# Mutations in an antibody Fv modelled against FliT

The target is bacterial FliT, the flagellar biosynthesis chaperone for FliD.

Target sequence: MQVTEELNQINELLRRALDCLLTIPAEDEKTDELVSNLQELVSRRQTLLQALIEEVQSPELLEEQLELTATFEQHAKAIRQQRQELLALRSQNKRQVNVYKSIDANR

Starting Fv, with heavy and light chains each numbered sequentially: VH: EVQLVQSGAEVKKPGASVKVSCKASGYTLTDHAMHWVRQAPGQGLEWIGYIVPLWGKATYARKFQGRVTMTADTSTSTVYMELSSLRSEDTAVYYCARLDRSLGRAFAYWGQGTLVTVSS VL: DVQVTQSPSSLSASVGDRVTITCRSSQSVLNNKGKNKLSWYLHKPGKAPQLLIYEADKRASGVPDRFSGSGSGTDFTLTISSLQPEDFATYYCQQDILLPLTFGQGTKVEIK

A model of the two together, with the target as the first chain:
């Protein structure tokens, strides 16, 4: 498969994975697998882009890929923020339960 | 608005090196490649190459291969072009320039230019 | 490499004249989306180049109607319908279909 063809396939898979992750609840048990798939696709895309830069003779193609990278980074940042907020809420709930247990013990 | 602001004029002797800076504002440096173009006195515009700040990778025109190095500092939103082993024919105004998608990816944004004079 | 060659190298004209500059590419600059990857720039001493025309025939924002571009494939023309005093400059065509990016040698337009 030529670098350009594989890059197009990866770009489409990335777009679909990001759309899915932005539209499903963060509590869904499938999010860990999708985040792992996203990380693998991003890594693979980076490798293809490095190869493409060494081969590319089209400035238009280069700028198109840079614009897509910016879009993917923006979406990935949003997903990371959602997960960080979820983890913080889970930690807060654990602390609140422990406070009630501590109050009961001091009676 | 996009602005590209370059470092000031330089006077160099043959065999020396020069490093020209281009500070970008109005956009995120890593979203686009930055190109360099020069014009020697009495000559036309000549493309030198470009750098992709996101990956720190550059591509140079064959004429400059081995003498030019482009780098980027994303923390200061600045790209650099260093030209070594200077000759009198390297006397020129050097421009950084960026493409704009809405204008067919033509060079819409240019720095003000940096005059580099190479004289004995 | 794609070479672009301008004609003429220089010309003298009066205010109000119609000016025509040609650009020929050594190979087609038409991409797979049907766009001609050729642009025209105006360059005055002491100033940065200014984009006039992109994709052969589209005016950049703020460029006066007297500037127009035409052509396709390998042969292109920049026309200034009525030359103004501020149009005294050197004009360049430039292809962006393939690296290395290349400019024409320039056409210097002088006012008589």
């Amino acid at each position: 498969m030529q670098v350009t063809e594989e890059l197009n396939q990866i770009n489409e898979l990335l777009r679909r994975a990001l759309d899915c992750l932005l539209t499903i609840p963060a509590e869904d048990e499938k999010t860990d697998e999708l985040v792992s798939n996203l990380q693998e696709l991003v890594s693979r895309r980076q490798t293809l882009l490095q190869a493409l830069i060494e081969e590319v003779q089209s400035p238009e193609l280069l700028e198109e890929q840079l614009e897509l990278t910016a879009t993917f980074e923006q979406h990935a940042k949003a997903i990371r923020q959602q997960r960080q907020e979820l983890l913080a809420l889970r930690s807060q709930n654990k602390r609140q339960v422990n406070v009630y247990k501590s109050i009961d013990a001091n009676r | 608005e996009v602005q590209l602001v370059q470092s000031g004029a330089e006077v160099k002797k043959p065999g020396a090196s020069v490093k020209v800076s281009c500070k970008a504002s109005g956009y995120t440096l890593t979203d686009h490649a930055m190109h360099w173009v020069r014009q020697a006195p009495g000559q036309g515009l000549e493309w030198i190459g470009y750098i992709v700040p996101l990956w720190g990778k550059a591509t140079y025109a064959r004429k400059f291969q081995g003498r030019v190095t482009m780098t980027a500092d994303t923390s200061t939103s600045t790209v650099y072009m260093e030209l070594s082993s200077l000759r009198s024919e390297d006397t020129a105004v050097y421009y950084c320039a960026r493409l704009d998608r809405s204008l067919g990816r033509a060079f819409a944004y240019w720095g003000q230019g940096t005059l580099v004079t190479v004289s004995s | 490499d794609v070479q672009v060659t301008q004609s003429p190298s220089s010309l003298s004209a009066s205010v109000g004249d119609r000016v025509t500059i040609t650009c020929r590419s050594s190979q087609s600059v038409l991409n797979n989306k049907g766009k001609n990857k050729l642009s025209w720039y105006l360059h005055k001493p002491g100033k940065a180049p200014q984009l006039l025309i992109y994709e052969a025939d589209k005016r950049a924002s703020g460029v006066p109607d007297r500037f127009s571009g035409s052509g396709s494939g390998t042969d292109f023309t920049l026309t200034i319908s009525s030359l103004q005093p501020e149009d005294f400059a050197t004009y360049y065509c430039q292809q962006d279909i393939l690296l290395p990016l290349t400019f024409g040698q320039g056409t210097k337009v002088e006012i008589k």

All structures and outcomes here are computed predictions, with no laboratory measurement behind them.

## CDR-H3 and the light-chain loops

Carrying heavy arginine 101 to leucine and light leucine 99 to tyrosine, the binder is about unchanged in predicted binding from the starting design. Heavy Leu101 still lies against target Glu67 but cannot keep the salt bridge, and the bridges from heavy Arg105 to target Glu67 and light Lys37 to target Glu60 also disappear. Light Tyr99 keeps leucine's contacts and adds target Ser58. Gains and losses may cancel, and the starting design remains the current lead.

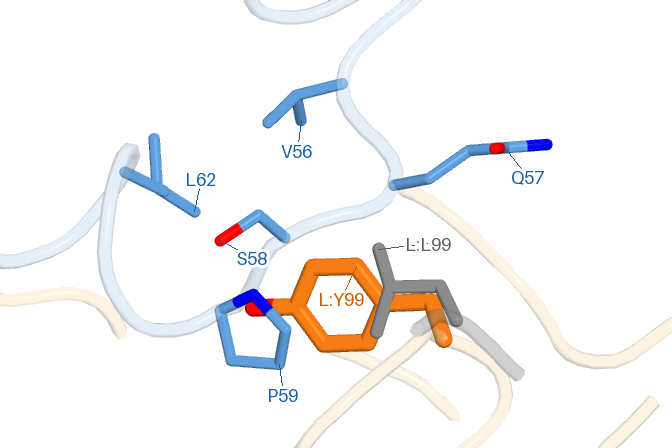
Light leucine 99 to tyrosine near target Val56 to Pro59 and Leu62, with the old side chain gray, the new one orange and target residues blue. These views use one predicted model apiece and draw its polar contacts as dashes; only those that persist from model to model count as bonds in the text.

Mutating light lysine 37 to tyrosine lowers predicted binding. In the current lead, this CDR-L1 lysine forms a salt bridge with target Glu60. The variant cannot be placed reliably on the target, but losing a positive charge beside that glutamate is a plausible cost.

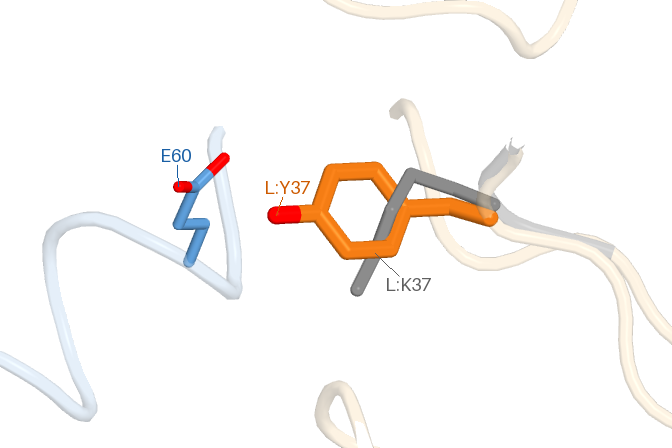
Light lysine 37 to tyrosine, shown with target Glu60.

Benchmarked against the current lead, the design with light leucine 98 to isoleucine ranks lower for predicted binding. The leucine, in CDR-L3, rests against target Gln57. Isoleucine is similarly hydrophobic but branches closer to the backbone, so shape may matter here, although there is no dependable model of the new contacts.

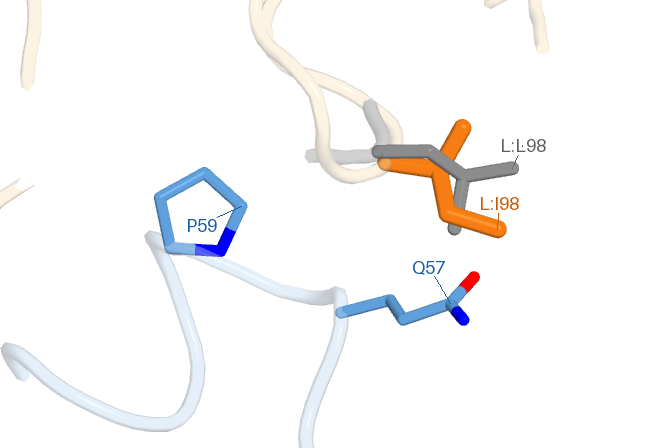
Light leucine 98 to isoleucine, shown with target Gln57 and Pro59.

Once heavy arginine 101 is mutated to histidine, the modelled interaction weakens. Arginine lies along target Glu67 and pairs with its charge, whereas the histidine's placement is uncertain. Lost charge is probably not the whole explanation, since leucine is tolerated here in the earlier double mutant. A short, polar ring may fit less well than either flexible side chain.

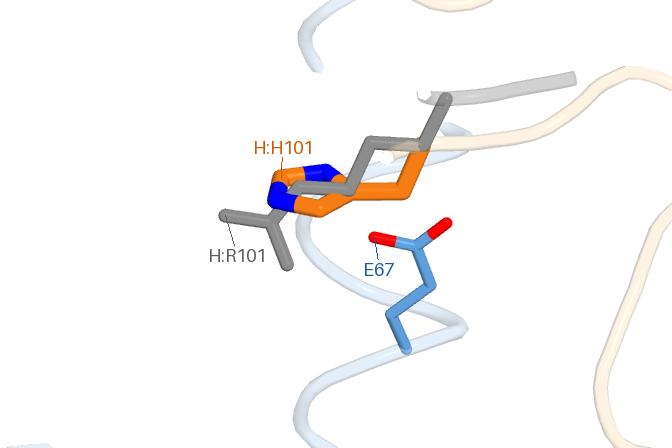
Heavy arginine 101 to histidine, shown with target Glu67.

With light aspartate 96 to asparagine and light leucine 98 to tyrosine, the binder is predicted to bind less well than the current lead. Light Asp96 only grazes target Pro59, while light Leu98 meets target Gln57. The variant yields no trustworthy complex, and the effects of the removed charge and the added ring cannot be separated.

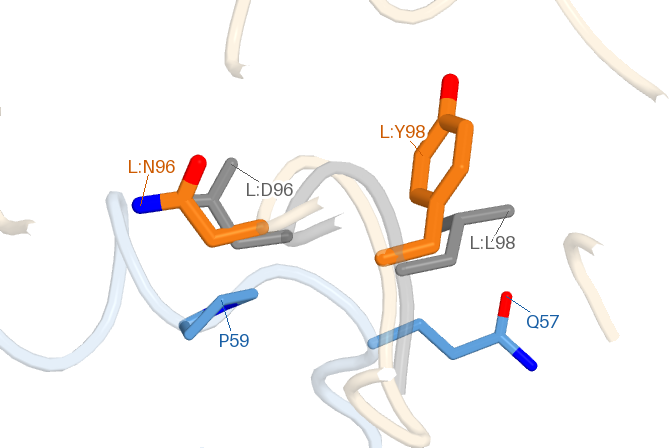
Light leucine 98 to tyrosine and aspartate 96 to asparagine, with target Gln57 and Pro59.

## The target loop at Gln57 and the helix that follows

Here heavy valine 52 to tryptophan lowers computed binding. The small CDR-H2 valine fits against target Leu62 and Leu66, on one face of a helix. Tryptophan is probably too bulky for that space, though the variant's structure is too uncertain to show a clash.

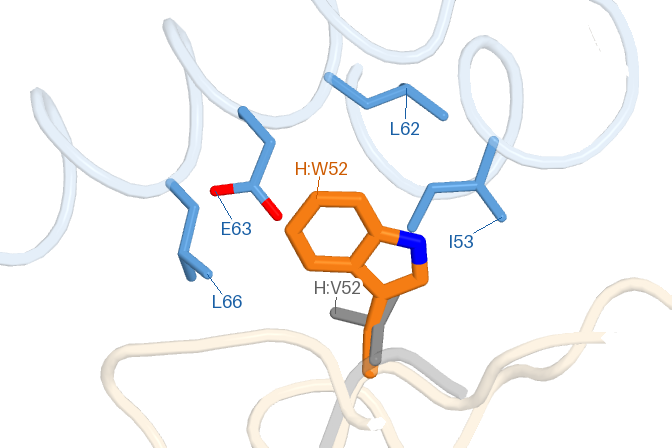
Heavy valine 52 to tryptophan, with target Ile53, Leu62, Glu63 and Leu66.

Compared with the current lead, the design with heavy leucine 99 to asparagine ranks lower for predicted binding. This CDR-H3 leucine sits against target Glu63. The new contacts are unresolved, but a smaller, polar amide may replace its nonpolar surface poorly.

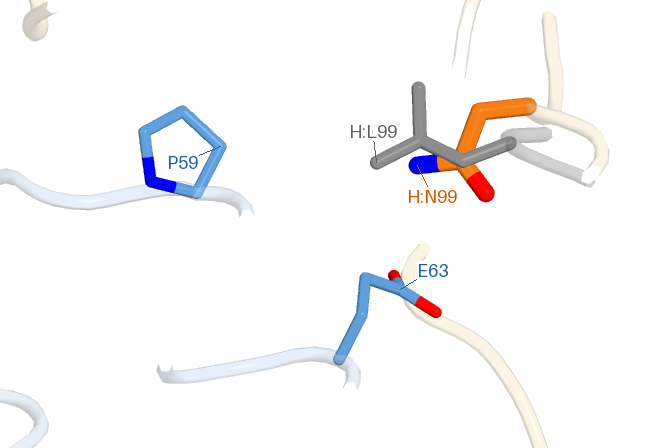
Heavy leucine 99 to asparagine, with target Pro59 and Glu63.

Once light leucine 99 is changed to aspartate, the predicted interaction weakens. The leucine contacts target Gln57 and Pro59, and its backbone hydrogen-bonds to that of Gln57. No reliable arrangement emerges for aspartate, which presumably gives up nonpolar packing while bringing a negative charge toward an acidic surface.

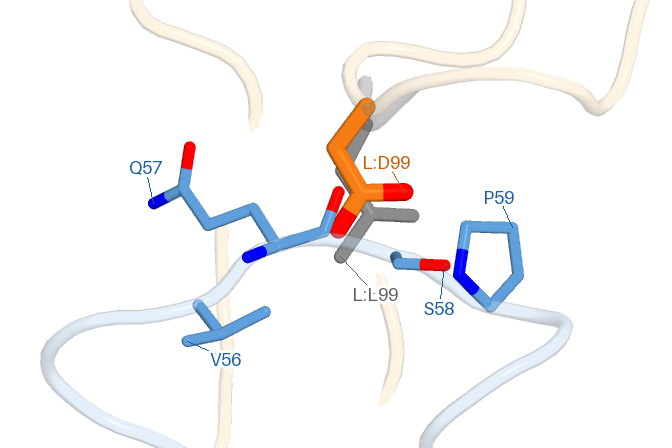
Light leucine 99 to aspartate, with target Val56, Gln57, Ser58 and Pro59.

Carrying light isoleucine 97 to tyrosine and light leucine 98 to serine, the binder falls below the current lead in predicted binding. Light Ile97 only skims target Gln57, Ser58 and Pro59, light Leu98 leans on Gln57, and the variant's contacts are uncertain. Every replacement of light Leu98 so far accompanies a decline, but this pair does not isolate the serine.

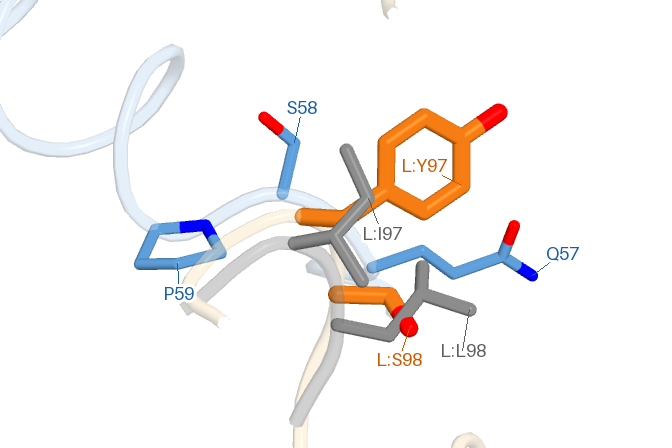
Light isoleucine 97 to tyrosine and leucine 98 to serine, with target Gln57, Ser58 and Pro59.

Mutating light leucine 101 to lysine reduces expected binding. The CDR-L3 leucine touches the nonpolar ring of target Pro59. The lysine cannot be positioned with confidence, but proline offers its charge no partner, which may account for the loss.

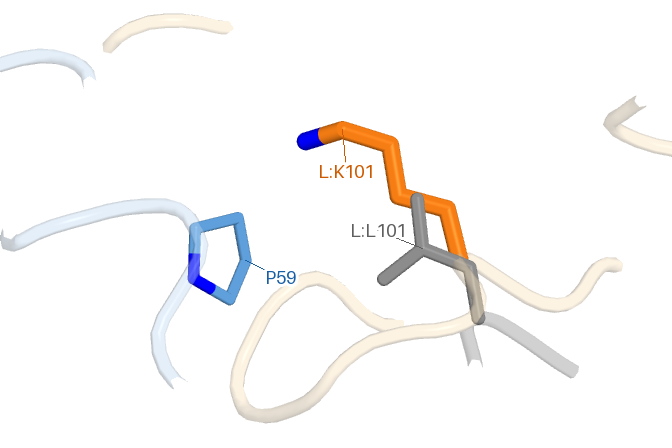
Light leucine 101 to lysine, shown with target Pro59.

Set against the current lead, the design with heavy leucine 99 to aspartate ranks lower for computed binding. Although no dependable complex results, the mutation would put a carboxylate where leucine meets target Glu63. Repulsion may contribute, but neutral asparagine also does worse, suggesting lost nonpolar bulk as the shared cause.

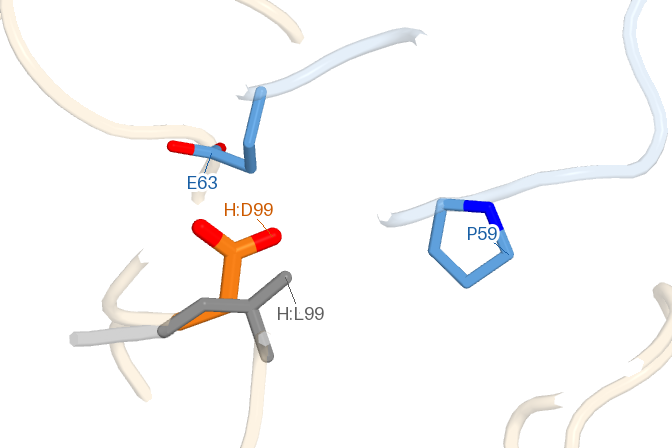
Heavy leucine 99 to aspartate, overlaid on the earlier design's pose, with target Pro59 and Glu63.

## The heavy chain against the target helices

Once heavy tryptophan 55 is mutated to phenylalanine, the predicted interaction strengthens greatly. Both rings contact target Leu49, Gln50 and Ile53, but phenylalanine reaches Gln46 in place of Leu66. Nearby in CDR-H2, heavy Lys57 gains contact with target Gln50, while heavy Leu54 loses target Thr69. The smaller ring may let the loop settle better against the helix bearing Gln50. This design becomes the current lead.

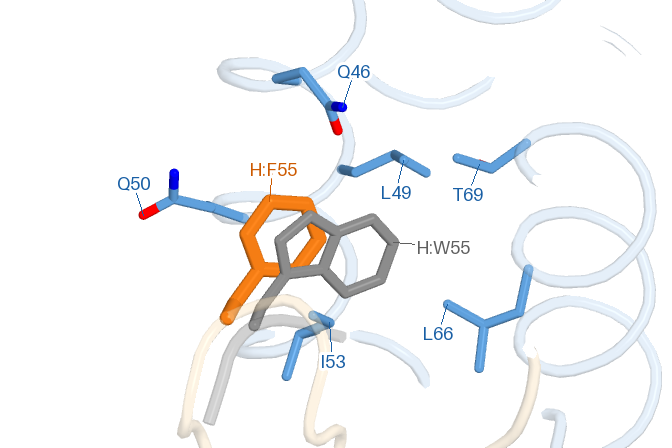
Heavy tryptophan 55 to phenylalanine, with target Gln46, Leu49, Gln50, Ile53, Leu66 and Thr69.

Carrying heavy arginine 105 to methionine, the binder improves on the current lead in predicted binding. The CDR-H3 arginine forms salt bridges with target Glu60, Glu64 and Glu67, whereas methionine lies against target Pro59, Glu60 and Glu63. Heavy Arg101 now also contacts target Glu63 and bridges to Glu64, while heavy Asp31 loses its packing with target Ala70, and heavy His32 and Leu99 lose theirs with Glu63.

Nonpolar contact with the proline, with another arginine taking over part of the charge pairing, may outweigh these losses. The design becomes the current lead, carrying heavy Phe55 and Met105 forward.

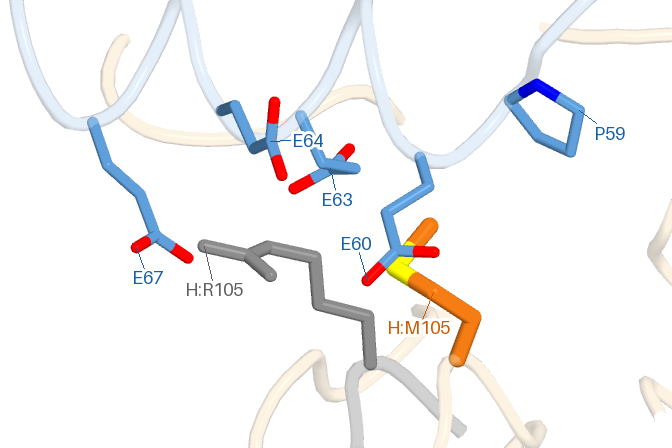
Heavy arginine 105 to methionine, with target Pro59, Glu60, Glu63, Glu64 and Glu67.

## CDR-H2 and CDR-L3

Here heavy phenylalanine 55 to leucine, together with light isoleucine 97 to leucine, keeps predicted binding about steady. Heavy Leu55 retains target Leu49, Gln50 and Ile53 but loses Gln46, and light residue 97 stays at the fringe of the interface. This suggests that heavy position 55 needs a moderately sized hydrophobic group more than an aromatic one. Neither mutation is kept.

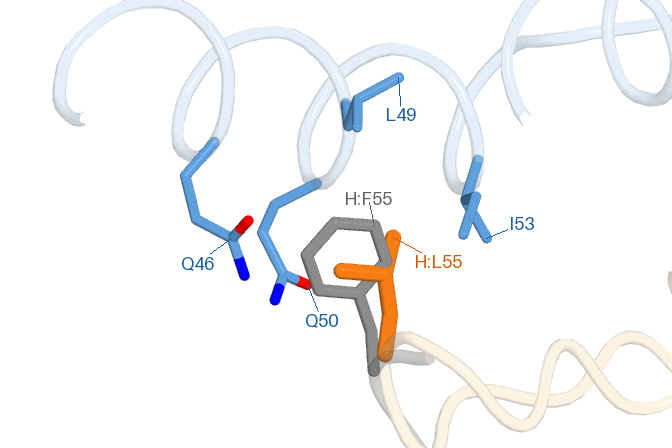
Heavy phenylalanine 55 to leucine, with target Gln46, Leu49, Gln50 and Ile53.

Benchmarked against the current lead, the design with heavy leucine 54 to histidine ranks about equally for predicted binding. The leucine, which again touches target Thr69 in the current lead, gives way to a histidine that hydrogen-bonds to target Gln46. One contact appears to substitute for the other, and leucine stays.

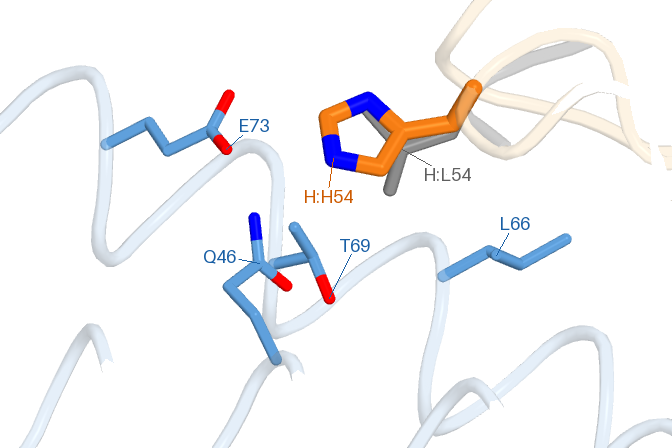
Heavy leucine 54 to histidine, with target Gln46, Leu66, Thr69 and Glu73.

Once light isoleucine 97 to asparagine and light leucine 99 to phenylalanine are introduced, the modelled interaction strengthens. Light Phe99 preserves the backbone hydrogen bond to target Gln57 and the contacts with Val56, Gln57 and Pro59, and extends to Ser58 and Leu62. Light Asn97, like isoleucine, hardly reaches the target. The ring's broader coverage is a plausible explanation, but neither mutation is tested alone. Both pass into the new current lead.

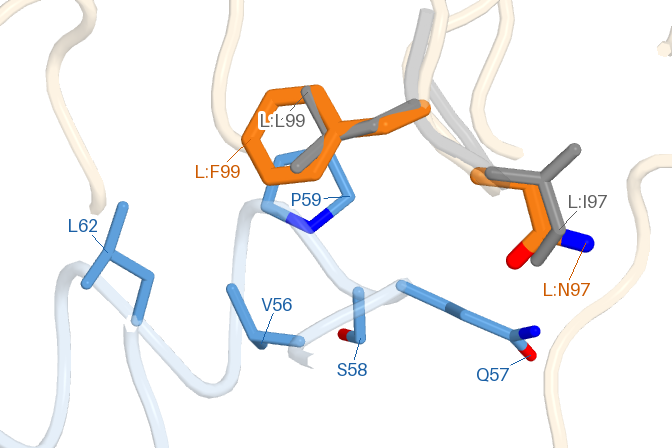
Light leucine 99 to phenylalanine and isoleucine 97 to asparagine, with target Val56 to Pro59 and Leu62.

With light phenylalanine 99 to tyrosine, the binder is essentially level with the current lead in predicted binding. Tyrosine holds the backbone hydrogen bond and the contacts from target Val56 to Pro59, although both it and heavy Val52 lose target Leu62. The hydroxyl brings no evident benefit, and phenylalanine is retained.

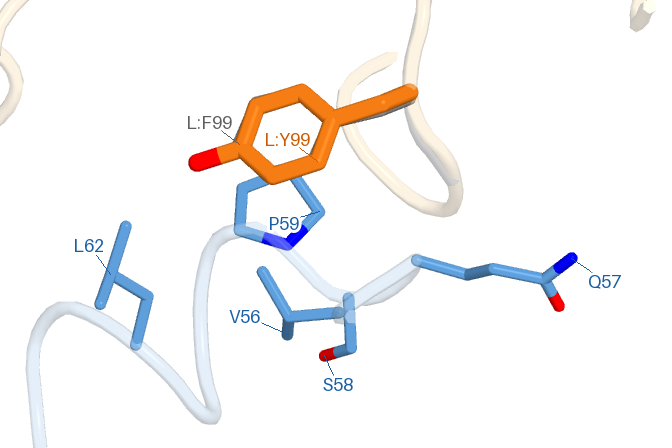
Light phenylalanine 99 to tyrosine, with target Val56 to Pro59 and Leu62.

Mutating heavy leucine 54 to tyrosine keeps computed binding about steady. Tyrosine maintains the contact with target Thr69 and adds packing and hydrogen bonds with target Gln46 and Glu73. The contacts do not explain the lack of a gain, and the current lead stands.

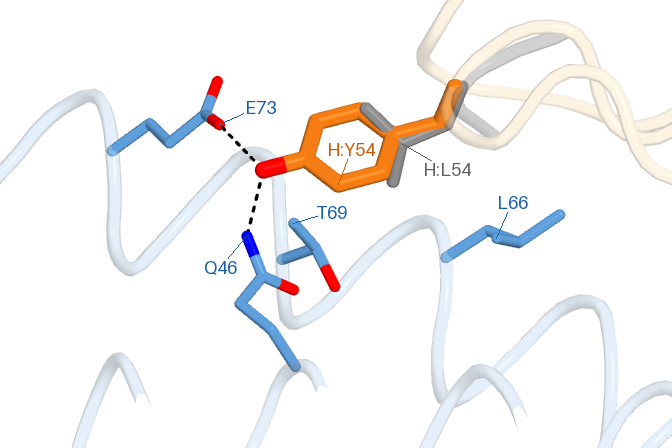
Heavy leucine 54 to tyrosine, with target Gln46, Leu66, Thr69 and Glu73.

## The interface as a whole

The best design combines heavy tryptophan 55 to phenylalanine, heavy arginine 105 to methionine, light isoleucine 97 to asparagine and light leucine 99 to phenylalanine. It ranks far above the starting design for predicted binding, and its interface is modelled with confidence.

Final sequence: VH: EVQLVQSGAEVKKPGASVKVSCKASGYTLTDHAMHWVRQAPGQGLEWIGYIVPLFGKATYARKFQGRVTMTADTSTSTVYMELSSLRSEDTAVYYCARLDRSLGMAFAYWGQGTLVTVSS VL: DVQVTQSPSSLSASVGDRVTITCRSSQSVLNNKGKNKLSWYLHKPGKAPQLLIYEADKRASGVPDRFSGSGSGTDFTLTISSLQPEDFATYYCQQDNLFPLTFGQGTKVEIK

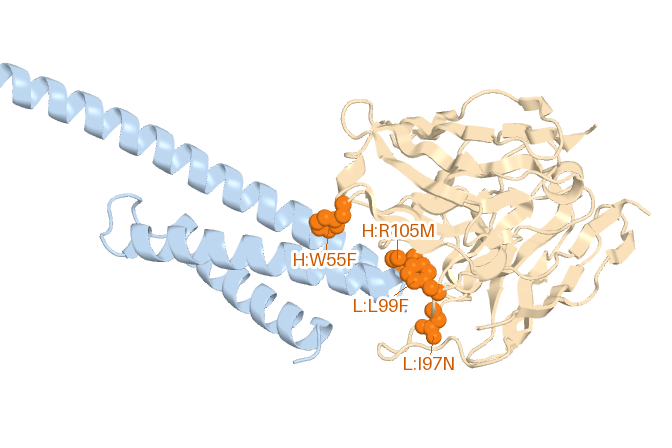
The whole final complex, with the target pale blue, the binder pale orange and side chains that differ from the start as orange spheres.

The predictions favor hydrophobic side chains of suitable size against FliT's helices. In CDR-H2, that means a small valine at heavy 52 against target Ile53, Leu62 and Leu66, and phenylalanine, or probably leucine, at heavy 55 against target Leu49, Gln50 and Ile53. Heavy 54 is permissive, accepting leucine, histidine or tyrosine.

Around target Gln57 and Pro59, they favor methionine at heavy 105, leucines at light 98 and 101, and phenylalanine or tyrosine at light 99, whose backbone bonds to Gln57. The target's glutamates take positive partners: heavy Lys57 for Glu54, light Lys37 for Glu60, light Lys33 for Glu64, and heavy Arg101 for Glu64 and Glu67. Heavy His32 and the backbone of heavy Ala33 hydrogen-bond to target Glu63. More salt bridges are not always better, as heavy 105 shows.

The predictions disfavor tryptophan at heavy 52 or 55, asparagine or aspartate at heavy 99, histidine at heavy 101, tyrosine at light 37, aspartate at light 99, lysine at light 101, and even a conservative change to isoleucine at light 98.